Client: Which surface does my binder cover? It is a 92-residue minibinder against a bacterial ABC transporter Uup C-terminal domain-containing protein.

Target: MLDNERLTRRGLLAEKEQRLRQLESSMQGDIHAVRLALEPFAPLHEIRPDQAAAQAVELAGKHAEYMGLREEIAALKRALGMAGN

Starting binder: SEVERAAEEFIELISRGFGVDRDLVRRIYERALERLGPENEMLALGYVLLFYLDNQEVLLETGRPPSPEEARRLAQSVNDDIDRQAEILRRQ

Predicted starting complex, target first:
Amino acid sequence: MLDNERLTRRGLLAEKEQRLRQLESSMQGDIHAVRLALEPFAPLHEIRPDQAAAQAVELAGKHAEYMGLREEIAALKRALGMAGN
Amino acid sequence: SEVERAAEEFIELISRGFGVDRDLVRRIYERALERLGPENEMLALGYVLLFYLDNQEVLLETGRPPSPEEARRLAQSVNDDIDRQAEILRRQ
Repeated sequence: MLDNERLTRRGLLAEKEQRLRQLESSMQGDIHAVRLALEPFAPLHEIRPDQAAAQAVELAGKHAEYMGLREEIAALKRALGMAGN
Repeated sequence: SEVERAAEEFIELISRGFGVDRDLVRRIYERALERLGPENEMLALGYVLLFYLDNQEVLLETGRPPSPEEARRLAQSVNDDIDRQAEILRRQ
């Protein structure tokens, strides 16, 4: 592997790992918000399933990005000789 | 209905996203409709979403999707919640 290619991959890995941490934090917030909208023990008139569904669509987009980002990080780690050892 | 269509989309999303048996997820929606009544179809969708959130939390906590056995236990927990809500509604 060329040295400049290795340096570039290390920088990209760092960027993607930072993005993954930000995404994890954002997804935790979305999960909390959807749970609040669904408060299963609240009276029925306080449950907001339409709001919960809209927020879950947002969460679904982040979930797809999260899984893709994990695959990219794993691939970068393999190219750098880092994953599993 | 529009809600039923949304539920089918989330059932598919959950099955693909976590590798969960599609019928397991669909049975959550169907049980909710059976126990809560068809007038509560939005609440039934809500229980599918709660199952989705439970799977998301496992993924974020462990770094892995739930195993099939873990997914079945999560689904049973949601079904237990449905049964409790149905009892509450019967008392009204």

Consultant: It covers a largely hydrophobic helical face, running from the target's P49 across A56, A60 and I31 to H63 and Y66, with charged R35 and R70 alongside. The binder's helix 3 supplies most of the contact. All structures and binding changes here are computed, not measured.

Client: The first step is G63Q, in a binder loop where glycine's backbone hydrogen-bonds to target R70. Does binding survive intact?

Consultant: Yes, and it is predicted to improve. Glutamine keeps the backbone bond and adds hydrogen bonds to target E24 and Y66, which may help anchor the loop in this design. The swap carries forward.

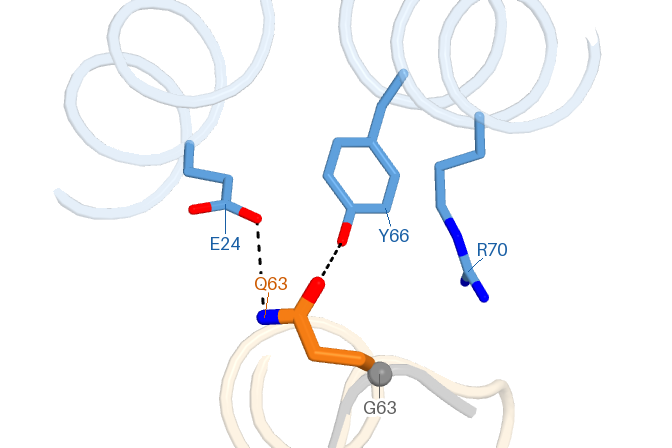
G63Q near target E24, Y66 and R70, with the old residue gray, the new one orange and target residues blue. Only one of the repeated predictions is pictured each time, with dashes for its possible hydrogen bonds; the text goes by what most predictions agree on, which may be fewer bonds.

Client: Next is I14T/Q56I/L59E/I88A. In helix 3, Q56 touches target I31, L59 and H63, and the binder's L59 touches target Y66 and M67. Binder I14 and I88 make no lasting contact. Briefly, the effect on binding?

Consultant: A predicted improvement, making this the best design so far. I56 keeps the same neighbors, E59 hydrogen-bonds to target H63 while resting against Y66, and T14 and A88 stay off the interface. Contacts with target A53 and F41 disappear elsewhere. Isoleucine may suit its greasy surroundings, and glutamate the histidine, but no swap can be credited alone.

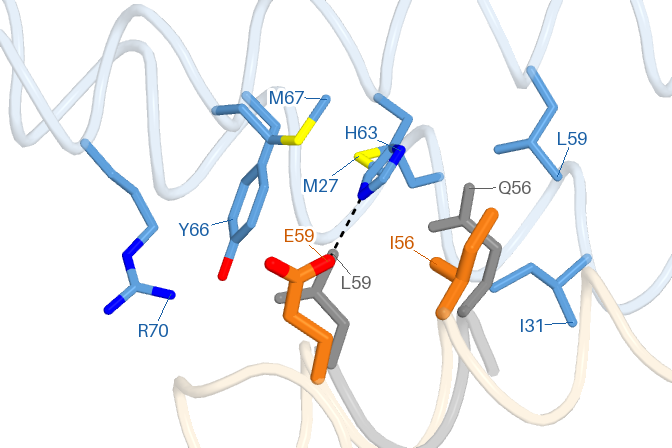
Q56I/L59E with target I31, L59, H63, Y66 and M67.

Client: Binder L13, in helix 1, only grazes target A60. Does L13F strengthen binding?

Consultant: No, predicted binding stays about the same. The ring reaches A60 more fully, but binder I56 loses target H63, perhaps an even trade. Leucine stays.

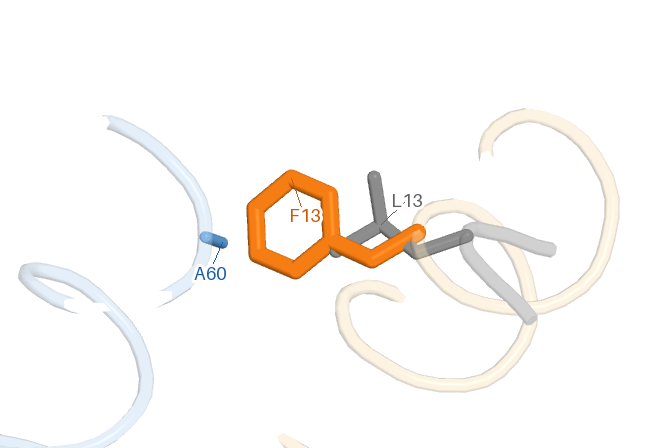
L13F beside target A60.

Client: Binder E57, in helix 3, lies against target I31 and forms a salt bridge with R35. Does binding survive E57D?

Consultant: Yes, intact in the prediction, though with no gain to carry forward. Aspartate keeps both interactions, so the extra reach of glutamate seems unnecessary.

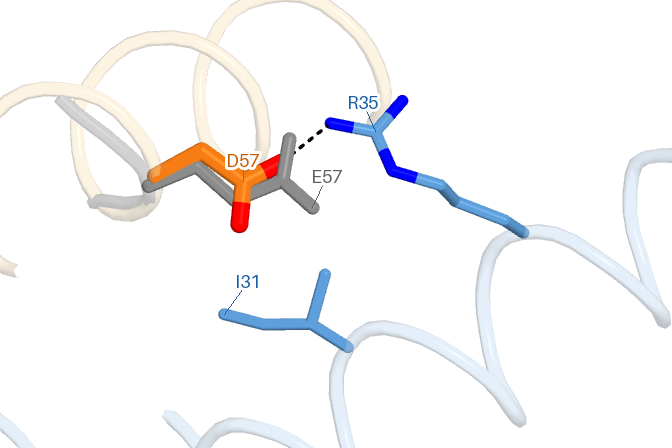
E57D with target I31 and R35.

Client: Now L43I/L49Q/L50Y/Y52R, all in helix 3. L43 touches target I47; L49 meets target L38, A52, A53 and A56; L50 meets target L38; and Y52 covers target A60. What happens to binding?

Consultant: The swaps are predicted to impair it and are dropped. I43 and R52 keep their partners and Y50 spreads over target R35, L38 and P40, but Q49 only skims its patch. A polar amide probably suits that hydrophobic spot poorly, though the other swaps may contribute.

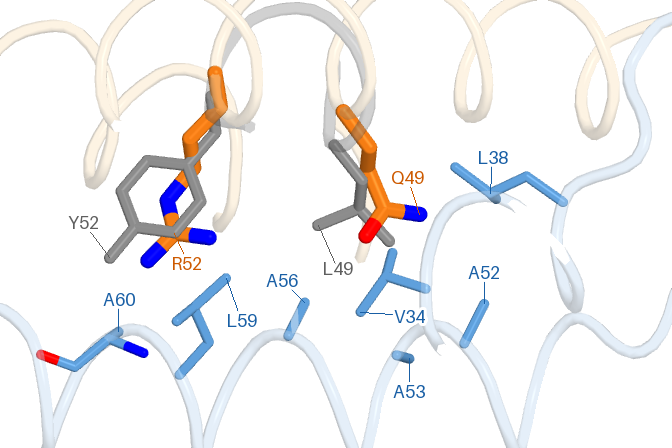
L49Q/Y52R with target L38, A52, A53, A56 and A60.

Client: The binder's loop residue Q63 now hydrogen-bonds to target E24 and, through its backbone, R70. Does Q63L strengthen binding?

Consultant: No, modelled binding is about level, so glutamine stays. Leucine keeps the backbone bond but loses E24, and binder I56 slips off target H63. The E24 bond appears dispensable here.

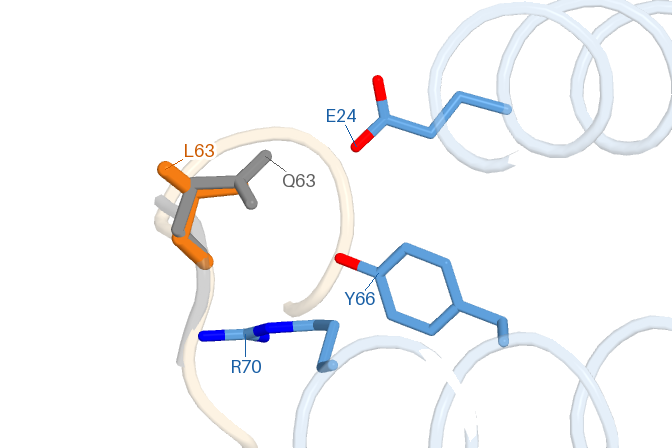
Q63L near target E24, Y66 and R70.

Client: Does binding survive Q63E, replacing that same link to target E24 and R70?

Consultant: Yes, it is computed to be essentially unchanged, and the swap is not kept. The R70 bond persists, the E24 bond goes, and binder L49 loses target L38. Glutamate forms no salt bridge with R70, which may be why its charge adds nothing.

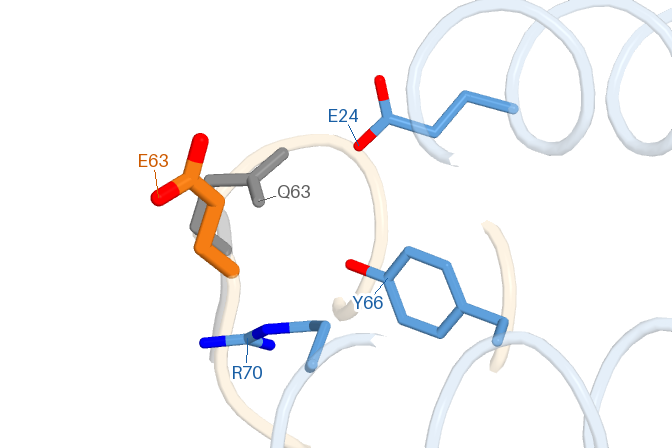
Q63E near target E24, Y66 and R70.

Client: Take F18M/L43T/L50R/E57V. F18, in helix 1, touches target H63, while L43 and L50 touch target I47 and L38, and E57 meets target I31 and R35. In short, the effect?

Consultant: Practically none predicted, so the best design so far stands. M18 holds target H63, T43 has no steady partner, and R50 merely brushes target L38. V57 keeps target I31 without the salt bridge, while binder I56 loses I31. The lost contacts may matter little, or the swaps may offset each other.

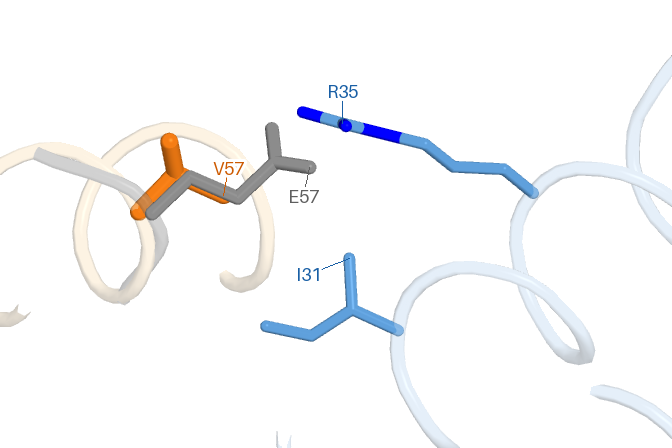
E57V with target I31 and R35.

Client: Binder M42, in helix 3, rests on target P49 and D50. Does M42F strengthen binding?

Consultant: No, expected binding is about the same, and methionine stays. Phenylalanine touches only P49. Aromatic rings often sit well against proline, which might make up for losing D50.

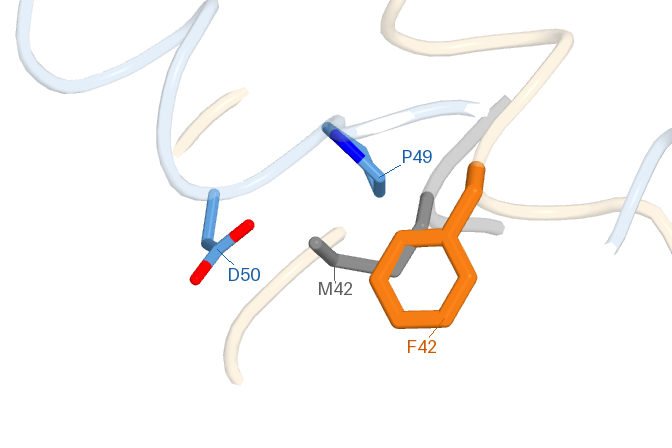
M42F with target P49 and D50.

Client: Then L49V/D54E/I56P/E57A, along helix 3. L49 sits on target L38 and the alanine patch, I56 meets target I31, L59 and H63, and both acids pair with target R35. Does binding survive?

Consultant: No, predicted binding weakens greatly, and the set is discarded. The binder cannot be placed reliably, so there are no new contacts to describe. Proline lacks the backbone hydrogen a helix needs and could distort helix 3, but its effect is not isolated.

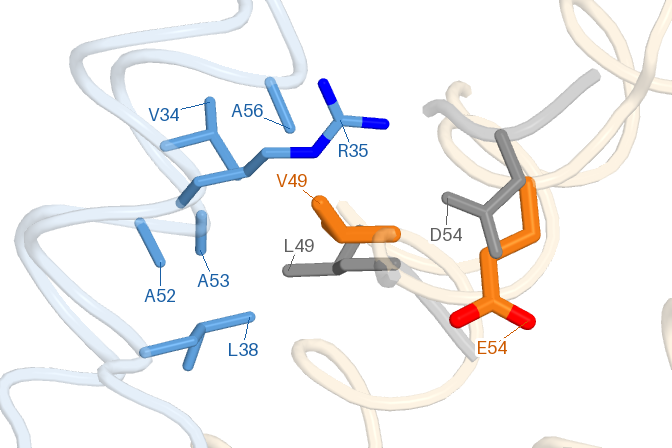
L49V/D54E with target R35, L38, A52, A53 and A56.

Client: Consider F10W/L43Q/D54R/Q85I. F10, in helix 1, covers target A56 and V57; L43 touches target I47; D54 pairs with target R35; and Q85, in helix 4, grazes target P40 and L44. Briefly, what does it do?

Consultant: Little to computed binding, so it is not adopted. W10 adds target A60, Q43 meets target L44, and I85 reaches target F41, while R54 puts a positive charge beside target R35. Added hydrophobic contact may balance that repulsion.

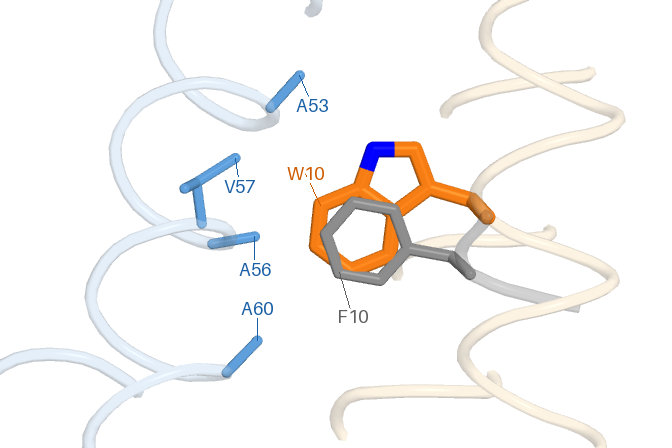
F10W with target A53, A56, V57 and A60.

Client: Back at binder Q63, bonded to target E24 and R70, does Q63W strengthen binding?

Consultant: No, the prediction is about the same, and glutamine remains. Only the backbone bond to R70 persists, and binder L49 loses target L38. The large ring apparently finds nothing useful to cover.

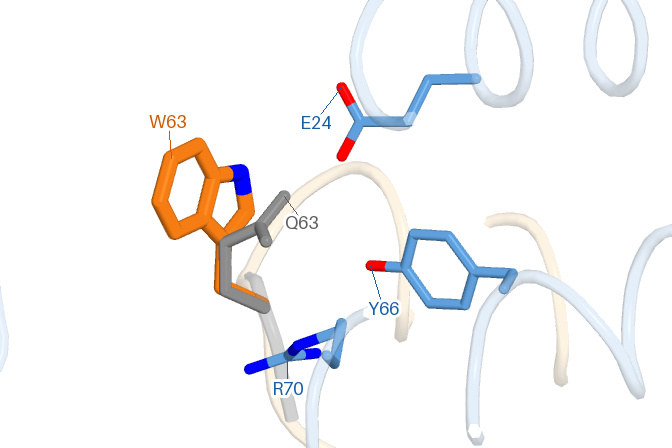
Q63W near target E24, Y66 and R70.

Client: Binder L53, in helix 3, lies against target I31, V34 and R35. Does binding survive L53A intact?

Consultant: Yes, and it is predicted to improve, giving a new best design so far. Alanine touches only I31. Binder L43 moves from target I47 to P49, binder L60 gains target E24, and binder L49 and L50 lose target L38. The smaller side chain may let the whole helix settle more comfortably, even with less direct contact.

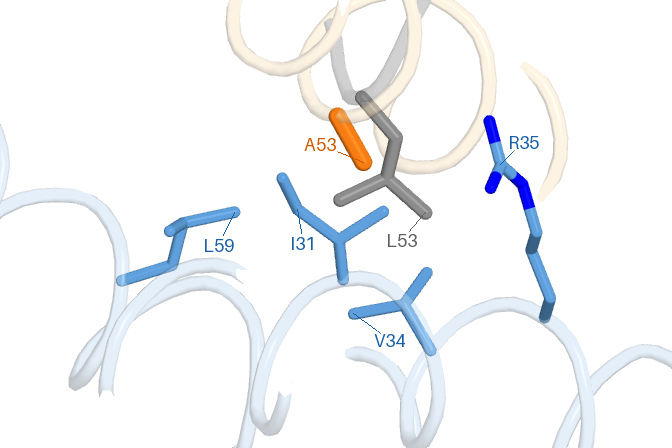
L53A with target I31, V34, R35 and L59.

Client: Next, M42Y/D54A/E59Y/Q63P. M42 touches target P49 and D50, D54 pairs with target R35, E59 bonds to target H63 beside Y66, and Q63 has its backbone bond to target R70. The effect on binding?

Consultant: A large predicted loss, so none is kept. Y42 retains target P49, A54 hardly reaches target R35, and Y59 and P63 touch target Y66 and R70 without the former hydrogen bonds. Binder Y52 gains a bond to target H63, while binder L43 loses target P49. Removing several polar anchors together is a plausible cause.

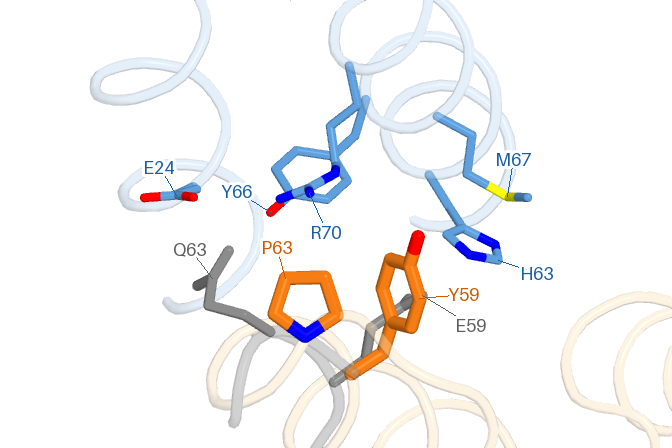
E59Y/Q63P with target E24, H63, Y66, M67 and R70.

Client: Binder G17, in helix 1, has no regular contact with the target. Does G17L strengthen binding?

Consultant: No, modelled binding stays about the same, so glycine is retained. Leucine reaches target H63 and M67, but binder F10 loses target V57, possibly cancelling the benefit.

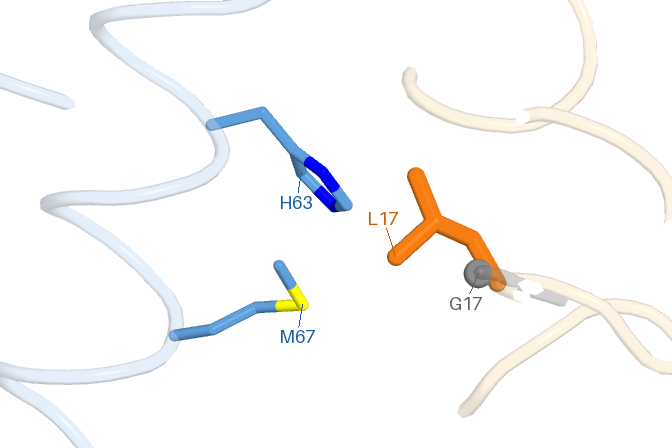
G17L with target H63 and M67.

Client: In helix 3, Y52 covers target L59 and A60, D54 pairs with target R35, I56 meets target I31, L59 and H63, and E59 engages target H63 and Y66. Does binding survive Y52Q/D54E/I56M/E59R?

Consultant: No, it is predicted to weaken sharply, and the swaps are rejected. No trustworthy arrangement of the complex emerges, so contacts cannot explain it. Losing the aromatic cover and reversing the charge beside target H63 are both suspects.

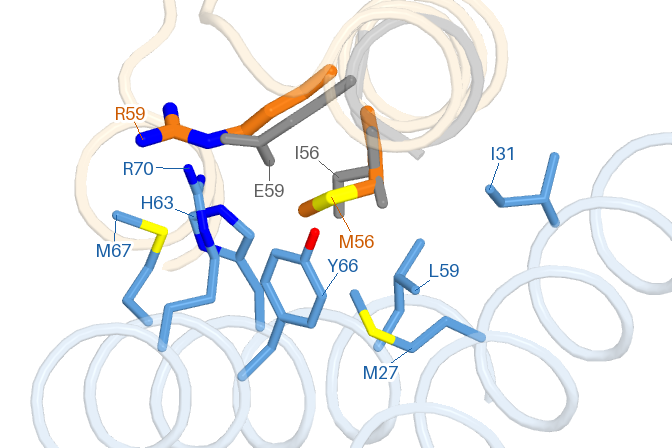
I56M/E59R with target I31, L59, H63, Y66 and R70.

Client: Q63G restores the binder's original loop residue, where glutamine's backbone bonds to target R70. Briefly, the effect?

Consultant: No real change in predicted binding, so Q63 stays. Glycine makes the same bond. Whatever glutamine offers in the starting design, its side chain seems to matter little alongside the later swaps.

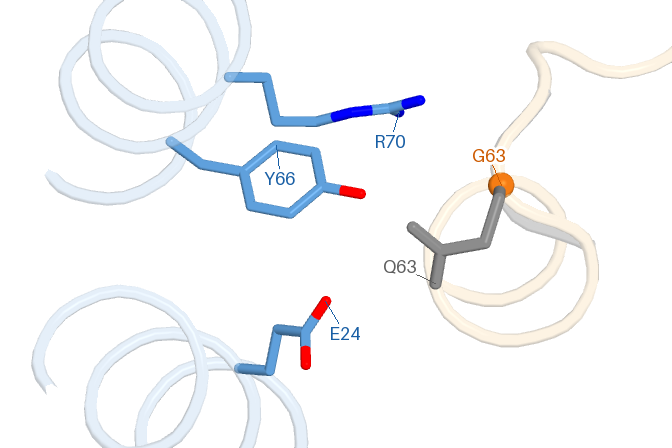
Q63G near target E24, Y66 and R70.

Client: Binder E57 still touches target I31 and pairs with R35. Does E57H strengthen binding?

Consultant: No, computed binding is about the same, and glutamate stays. Histidine keeps I31 and gives up the salt bridge, suggesting that this charge pair is optional.

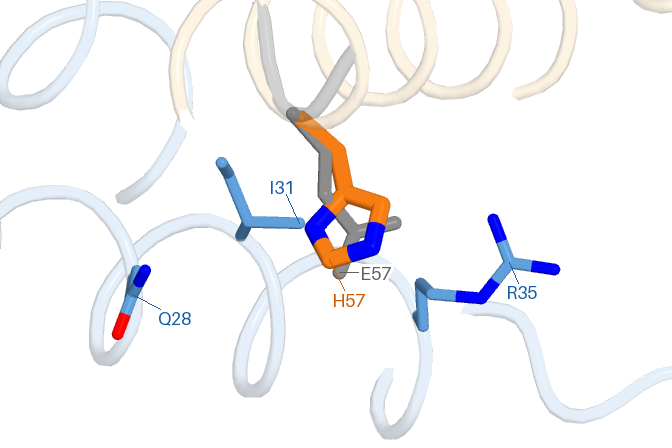
E57H with target Q28, I31 and R35.

Client: Which design is best overall?

Consultant: The one carrying I14T/L53A/Q56I/L59E/G63Q/I88A. It is predicted to bind far better than the start, with a confidently modelled interface.

Final binder: SEVERAAEEFIELTSRGFGVDRDLVRRIYERALERLGPENEMLALGYVLLFYADNIEVELETQRPPSPEEARRLAQSVNDDIDRQAEALRRQ

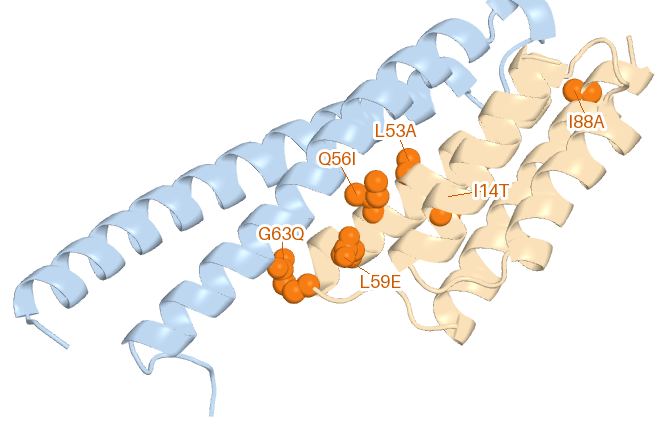
The final complex, with the target pale blue, the binder pale orange and side chains that differ from the start as orange spheres.

Client: What does this target want from a binder?

Consultant: The predictions favor a helix with a well-fitted hydrophobic face: binder L49 on the target's alanine patch, Y52 over target L59 and A60, and I56 among target I31, L59 and H63. Beside target I31, binder position 53 does better with alanine than leucine. Extra bulk at binder positions 13, 17 and 42 brings no gain.

Around that core, they favor binder E59 bonding to target H63 and a loop backbone bonding to target R70. The side chain at binder position 63 can vary widely, and either acid facing target R35 can be lost in some designs. They argue against proline in helix 3 or at position 63, polar replacements at binder positions 49 and 52, and stripping several polar anchors at once, though each of these warnings rests on swaps made in groups.